The starting design is a 126-residue nanobody (VHH) that has no reliably predicted way of sitting on its target, the uncharacterized Escherichia coli protein YmjA.

Target: MNHDIPLKYFDIADEYATECAEPVAEAERTPLAHYFQLLLTRLMNNEEISEEAQHEMAAEAGINPVRIDEIAEFLNQWGNE

Starting design: EVQLVESGGGLVQPGGSLRLSCAASGFTFEKHGMYWVRQAPGKGLEWVATIRSKTGRTYYVDSVKGRFTISRDNAKKSLYLQMNSLRAEDTAVYYCARIIYYRDDGDNQQTIEMYRGQGTLVTVSS

All structures and effects on binding here come from computer modelling, not measurement. Residues are numbered sequentially along each chain, not by an antibody scheme. Each step makes replacements in the working design, the best binder so far.

The first step is R103D/Q110F, reversing a charge and adding an aromatic ring in CDR3, the binder's third recognition loop. Neither old residue has dependable contacts. The predicted association with the target seems to hold. The binder's placement stays uncertain, and the replacements are set aside.

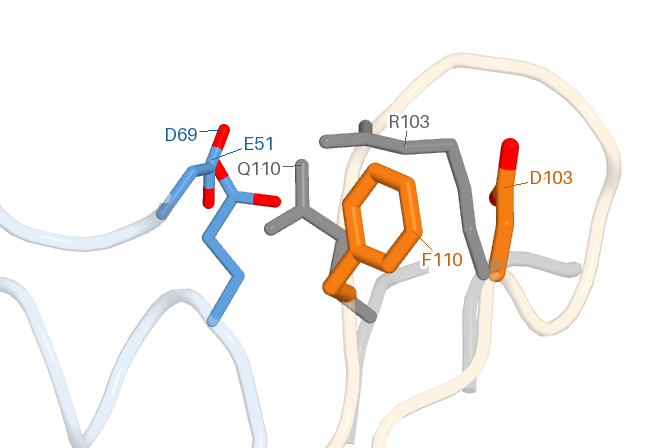
R103D and Q110F near target Glu51 and Asp69, with old side chains in gray, new ones in orange and target residues in blue. Throughout, dashed lines are the polar contacts of just the one model drawn; the text counts only contacts that most of the models share.

H32Y/R52T/Q110S/E113Y alters all three loops, again at positions without known partners. The change is predicted to hurt binding. No trustworthy arrangement emerges to explain why, and the starting design stays.

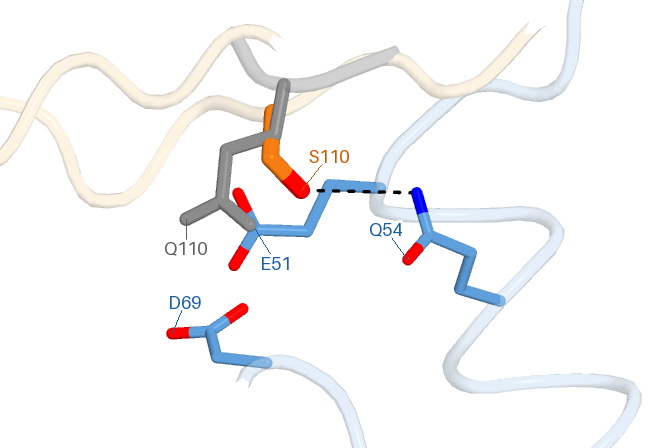
Q110S beside target Glu51, Gln54 and Asp69.

K31T/H32Y/S53I replaces CDR1 and CDR2 residues whose contacts are likewise undefined. The modelled hold on the target is about unchanged. Contacts can now be read, however: binder Tyr32 lies against target Asn76, Trp78, Gly79 and Glu81, while binder Ile53 meets target Gln77 and Trp78, which the new threonine only grazes. None of these replacements is kept.

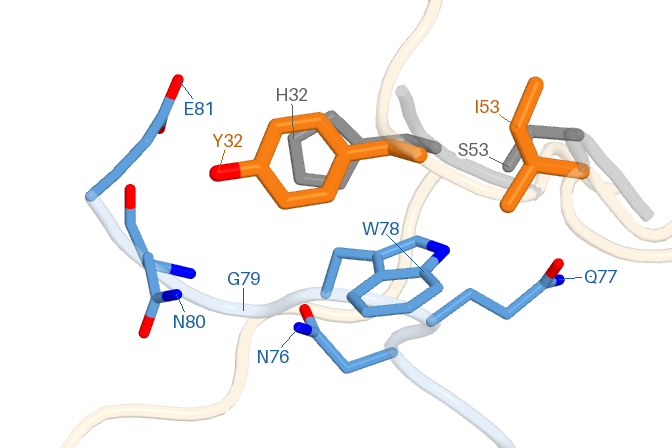
H32Y and S53I along the target stretch from Asn76 to Glu81.

Next comes H32Y/G33A/Y101H, in CDR1 and CDR3 of the still unplaced starting design. The computed verdict is a gain. Binder Tyr32 rests on target Asn76, and binder Ala33 forms a backbone hydrogen bond with that residue while touching target Gln77. Binder His101 hydrogen-bonds to target Asp69 and Glu73. Alanine may steady the loop, and histidine may suit the acidic helix face, though their contributions cannot be separated. This becomes the working design.

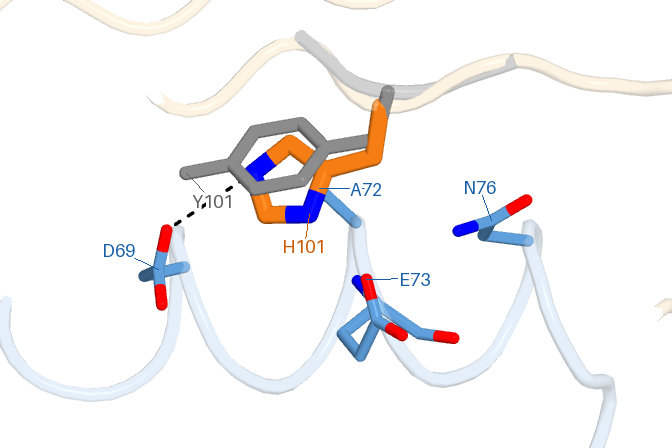
Y101H against target Asp69, Ala72, Glu73 and Asn76.

R52S/H101Y/Q110S replaces that histidine, along with binder Arg52, salt-bridged to target Glu19, and binder Gln110, bonded to target Glu51 and Gln54. In the model, the association seems to deteriorate. Binder Tyr101 keeps the bond to target Asp69 but not Glu73, binder Ser52 only skims the surface, and Ser110 retains just its backbone bonds. The binder's Arg103 also loses its bridge to target Glu73. Weaker pairing with the target's acids is a plausible cause, and the variant is dropped.

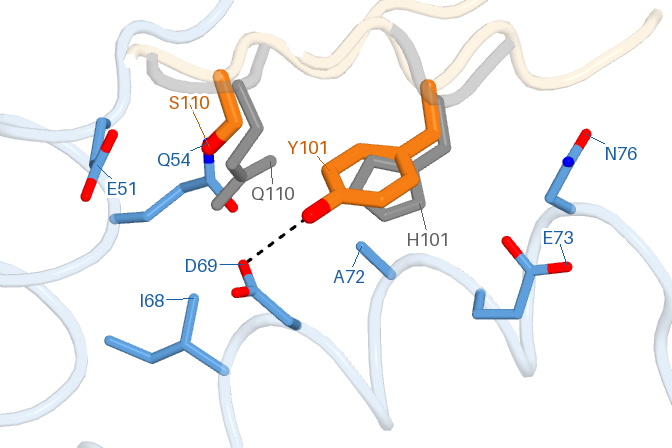
H101Y and Q110S with target Glu51, Gln54, Asp69 and Glu73.

H101Y/R103H/T111H changes binder His101 and Arg103, both partners of target Glu73, and binder Thr111, which touches target Glu48 and Ile49. The change is expected to hurt binding and is not kept. Binder His111 still bonds to target Glu48, but binder His103 has no stable partner and Tyr101 again makes no hydrogen bond to target Glu73. As in the previous step, losing polar contacts with that glutamate may be the cost.

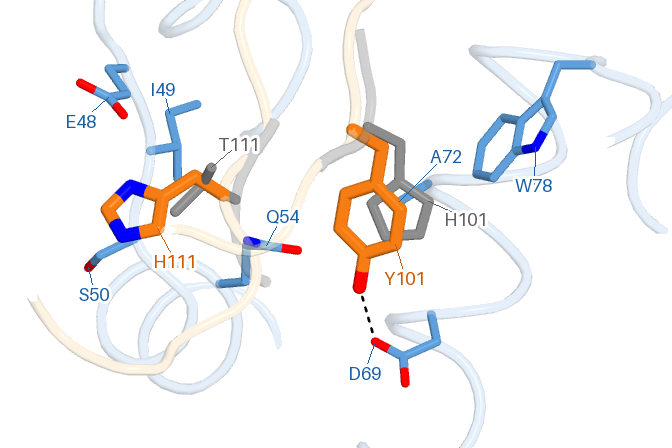
H101Y and T111H with target Glu48, Ser50, Asp69 and Trp78.

R52T/Y102E/E113Y replaces the arginine paired with target Glu19 and two CDR3 residues near target Glu48, which binder Tyr102 brushes and Glu113 presses against. The predicted hold is essentially unchanged. Binder Thr52 settles on target Trp78, and binder Tyr113 on target Glu48. One repulsion between acids disappears, but binder Glu102 introduces another, so the effects may cancel. The working design stays.

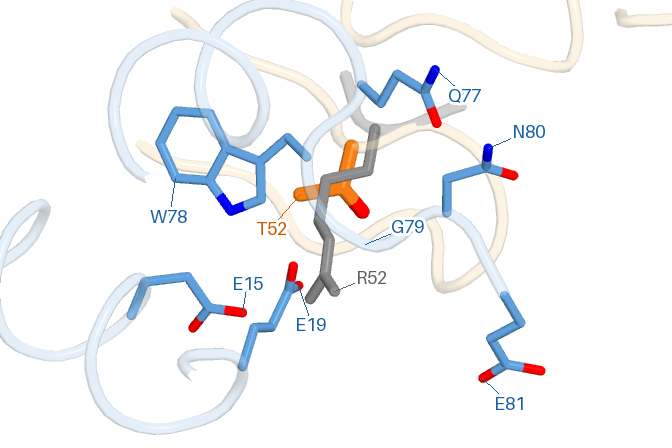
R52T among target Glu15, Glu19 and Trp78.

S53A/Q110S shortens binder Ser53, in light contact with target Gln77, and binder Gln110, which engages target Glu51 and Gln54. The modelled verdict is neutral. Binder Ala53 remains peripheral, and Ser110 preserves the backbone bonds to target Glu51, suggesting that the long side chain is dispensable here. The pair is not adopted at this step.

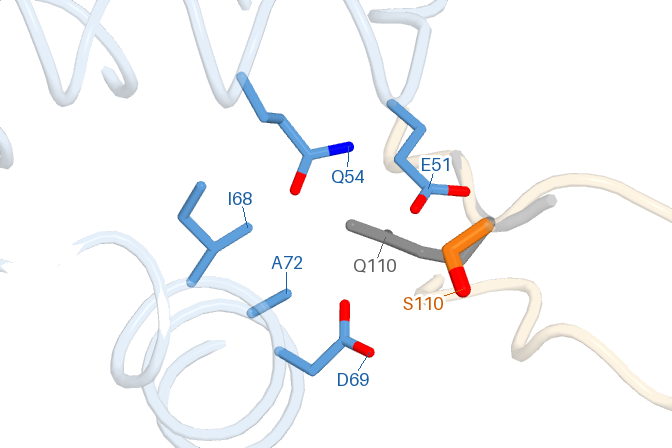
Q110S near target Glu51, Gln54 and Asp69.

R52S/T55R/E113Y replaces binder Arg52, bridged to target Glu19, binder Thr55, which has no lasting contact, and binder Glu113, next to target Glu48. The predicted association seems to improve. Binder Ser52 fits against target Trp78, binder Arg55 forms a salt bridge with target Glu81, and binder Tyr113 contacts target Glu48 without repelling it. Better charge matching probably contributes, since no new acid offsets the one removed. All three are carried forward.

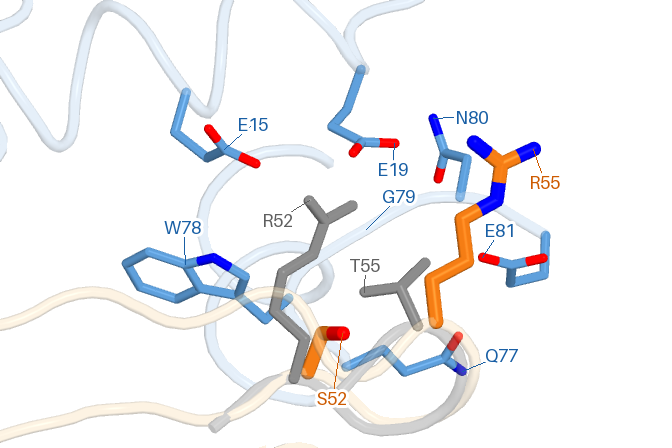
R52S and T55R with target Glu19, Trp78 and Glu81.

K31D/S53A/Q110S involves binder Lys31, which grazes target Gln77, and binder Ser53, now bonded to that glutamine's backbone. Binder Gln110 still meets target Glu51 and Gln54. The change is computed to be neutral for binding. Binder Ala53 and Ser110 maintain backbone bonds, and Asp31 stays marginal. Elsewhere one salt bridge forms and another breaks, perhaps an even trade, and the working design stands.

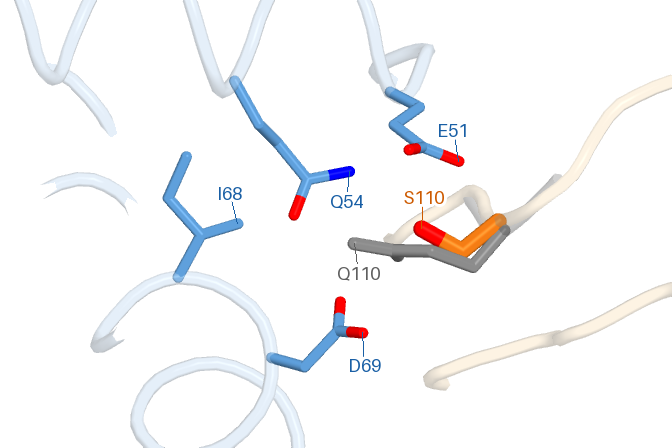
Q110S alongside target Glu51, Gln54, Ile68 and Asp69.

A33P/S52T/Q109E changes binder Ala33, backbone-bonded to target Asn76, binder Ser52, on target Trp78, and binder Gln109, just reaching target Glu51. The modelled hold loosens sharply, and the binder can no longer be placed with confidence. Proline is the likeliest cause, since it lacks a backbone amide hydrogen and restricts loop shape, but it is not tested alone. The variant is discarded.

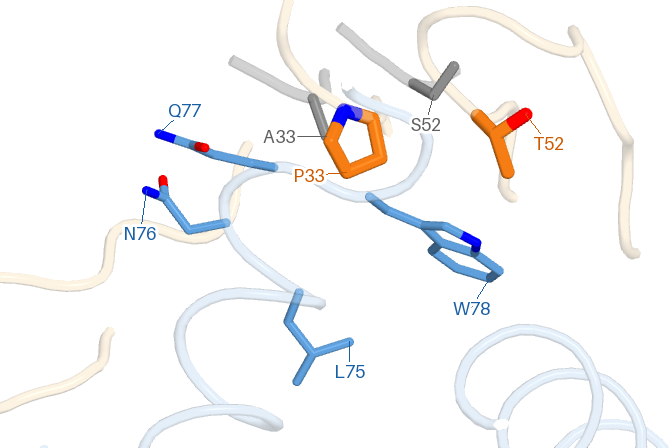
A33P and S52T beside target Leu75, Asn76, Gln77 and Trp78.

S52T/Q110S/M114L revisits the serine on target Trp78 and the glutamine at target Glu51, and changes binder Met114, which lies against target Met44. The predicted verdict is a loss. Binder Thr52 and Leu114 keep their predecessors' partners, and Ser110 adds a bond to target Asp69, yet binder Ala33 loses its backbone bond to target Asn76. The branched side chains may shift how the binder sits. Nothing is retained.

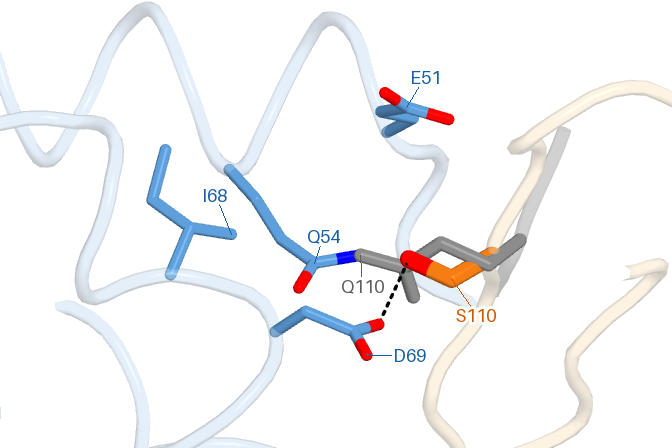
Q110S with target Glu51, Gln54 and Asp69.

Y32S/I99V/Q109H trims binder Tyr32, on target Asn76, and binder Ile99, on target Leu43 and Leu75, and replaces the glutamine that skims target Glu51. The computed association seems to deteriorate, though with some doubt. Binder Val99 still reaches both leucines and His109 bonds to target Glu51, but binder Ser32 hardly meets target Asn76. Loss of the aromatic packing may outweigh the new bonds, and the working design stays.

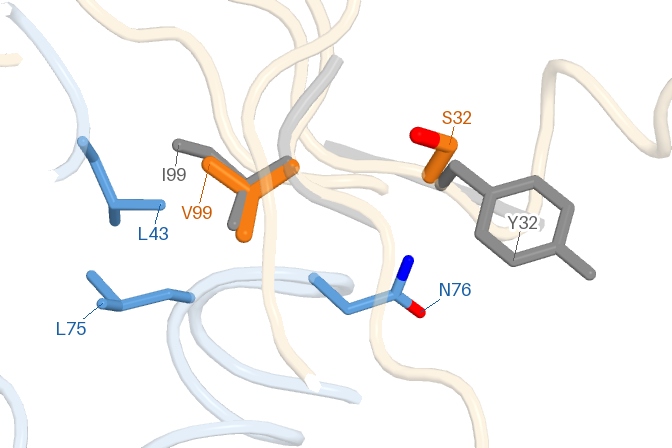
Y32S and I99V with target Leu43, Leu75 and Asn76.

K31D/Q109E/Q110S puts acids at binder Lys31 and Gln109, which lightly touch target Gln77 and Glu51 respectively, and shortens the glutamine bonded to target Gln54. The change hurts predicted binding and is dropped. Binder Ser110 bonds to target Asp69, but binder Glu109 sits near the like-charged target Glu51, and binder Arg57 loses its bridge to target Glu19. Extra negative charge may be unfavorable in this setting.

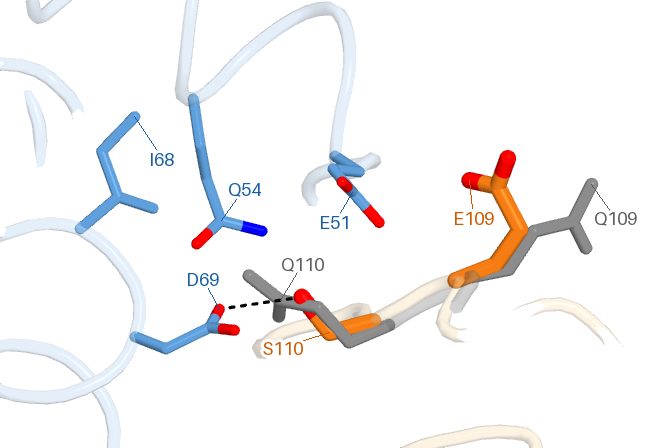
Q109E and Q110S near target Glu51, Gln54 and Asp69.

S53A/Q110S is tried on the present working design, where binder Ser53 bonds to the backbone of target Gln77 and binder Gln110 to target Glu51 and Gln54. The predicted hold tightens, and both replacements are kept. Binder Ala53 only brushes target Gln77, while binder Ser110 keeps the backbone pairing and reaches target Asp69. That bond also appears in losing variants, so the contacts do not fully explain the gain. The same pair is neutral on the earlier working design, and on this one when K31D accompanies it, so its benefit depends on context.

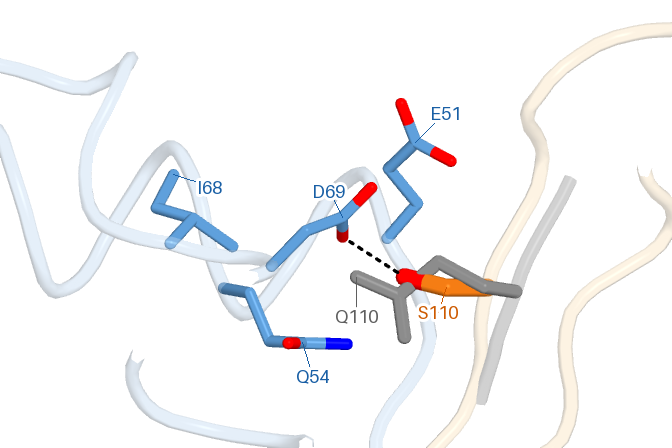
Q110S among target Glu51, Gln54, Ile68 and Asp69.

K31D/D105P/G106Y/Q109E combines the two peripheral positions near target Gln77 and Glu51 with binder Asp105 and Gly106, CDR3 residues without steady partners. The computed verdict is a gain, and all four enter the working design. Binder Pro105 and Tyr106 make no lasting contact, Asp31 stays marginal, and Glu109 again faces a like charge. However, binder Arg103 gains a bridge to target Glu51, and binder Ser110 switches from target Asp69 to Gln54. Adding proline and removing glycine may stiffen the loop in a useful shape, though direct contacts cannot establish this.

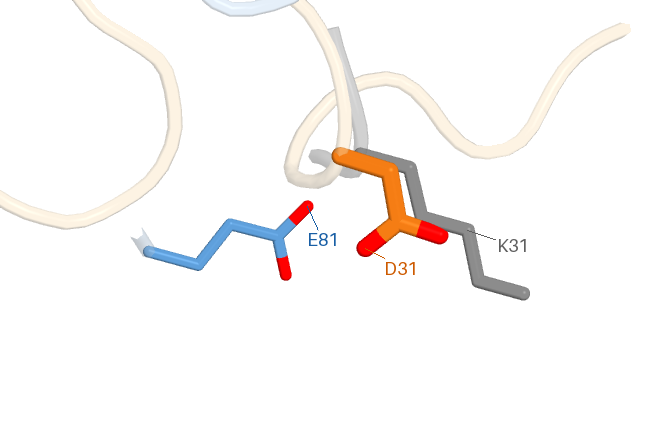
K31D shown with target Glu81.

D31N/A53S/H101Y/N108G changes binder Asp31 and Ala53, both at target Gln77, binder His101, bonded to target Glu73, and binder Asn108, at the edge of target Glu51. The modelled association seems to deteriorate. Binder Ser53 adds hydrogen bonds, while Asn31 and Gly108 remain peripheral. Binder Tyr101 once more bonds to target Asp69 instead of Glu73, and binder Arg98 loses its bond to target Asn76. The larger ring probably fits this helix less well, and the variant is set aside.

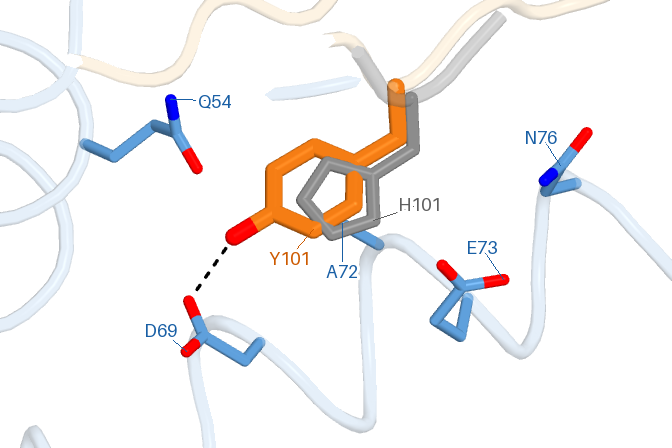
H101Y against target Asp69, Ala72, Glu73 and Asn76.

N108G/M114L replaces binder Asn108, scarcely touching target Glu51, and binder Met114, resting on target Met44. The change is predicted to be neutral for binding and is not adopted. Binder Gly108 stays marginal, and Leu114 only grazes target Leu43, Met44 and Asn46. The methionine's closer packing therefore seems not to be essential.

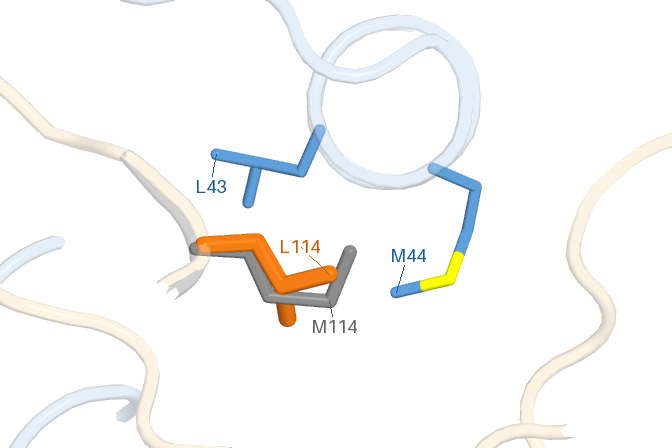
M114L beside target Leu43 and Met44.

The best design overall carries K31D/H32Y/G33A/R52S/S53A/T55R/Y101H/D105P/G106Y/Q109E/Q110S/E113Y. It is predicted to bind far better than the start, with a confidently modelled interface.

Final design: EVQLVESGGGLVQPGGSLRLSCAASGFTFEDYAMYWVRQAPGKGLEWVATISAKRGRTYYVDSVKGRFTISRDNAKKSLYLQMNSLRAEDTAVYYCARIIHYRDPYDNESTIYMYRGQGTLVTVSS

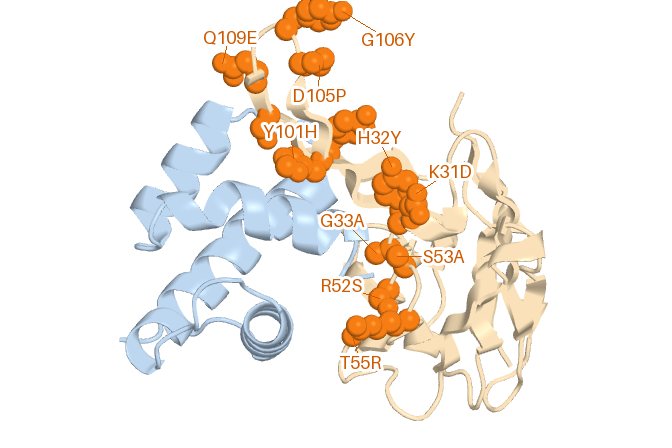
The whole final complex, with the target in pale blue, the binder in pale orange and side chains that differ from the start as orange spheres.

The predictions favor a binder that covers YmjA's hydrophobic patches and offers polar partners to the surrounding acids. Binder Ile99 and Ile112 supply aliphatic packing around target Leu43, and binder Val37, Leu45 and Met114 gather on target Met44. Target Trp78 is met by the binder's aromatic Tyr35 and Tyr59 and its small Ala33, Thr50 and Ser52. Backbone hydrogen bonds join binder Ala33, Ala53, Ser110 and Ile112 to target Asn76, Gln77, Glu51 and Ile49 respectively, and small side chains suffice at the first three.

On the polar surface, the models prefer binder His101 facing target Glu73, binder Tyr32 over target Asn76, and an uncharged binder Tyr113 beside target Glu48. Binder Arg57 pairs with target Glu15 and Glu19, and binder Arg103 with target Glu51 and Asp69.

The choices to avoid in the binder are proline at 33, tyrosine at 101 and probably serine at 32, while added acids at 31 and 109 are tolerated only in some combinations. Because the replacements come in groups, these preferences for individual positions remain inferences.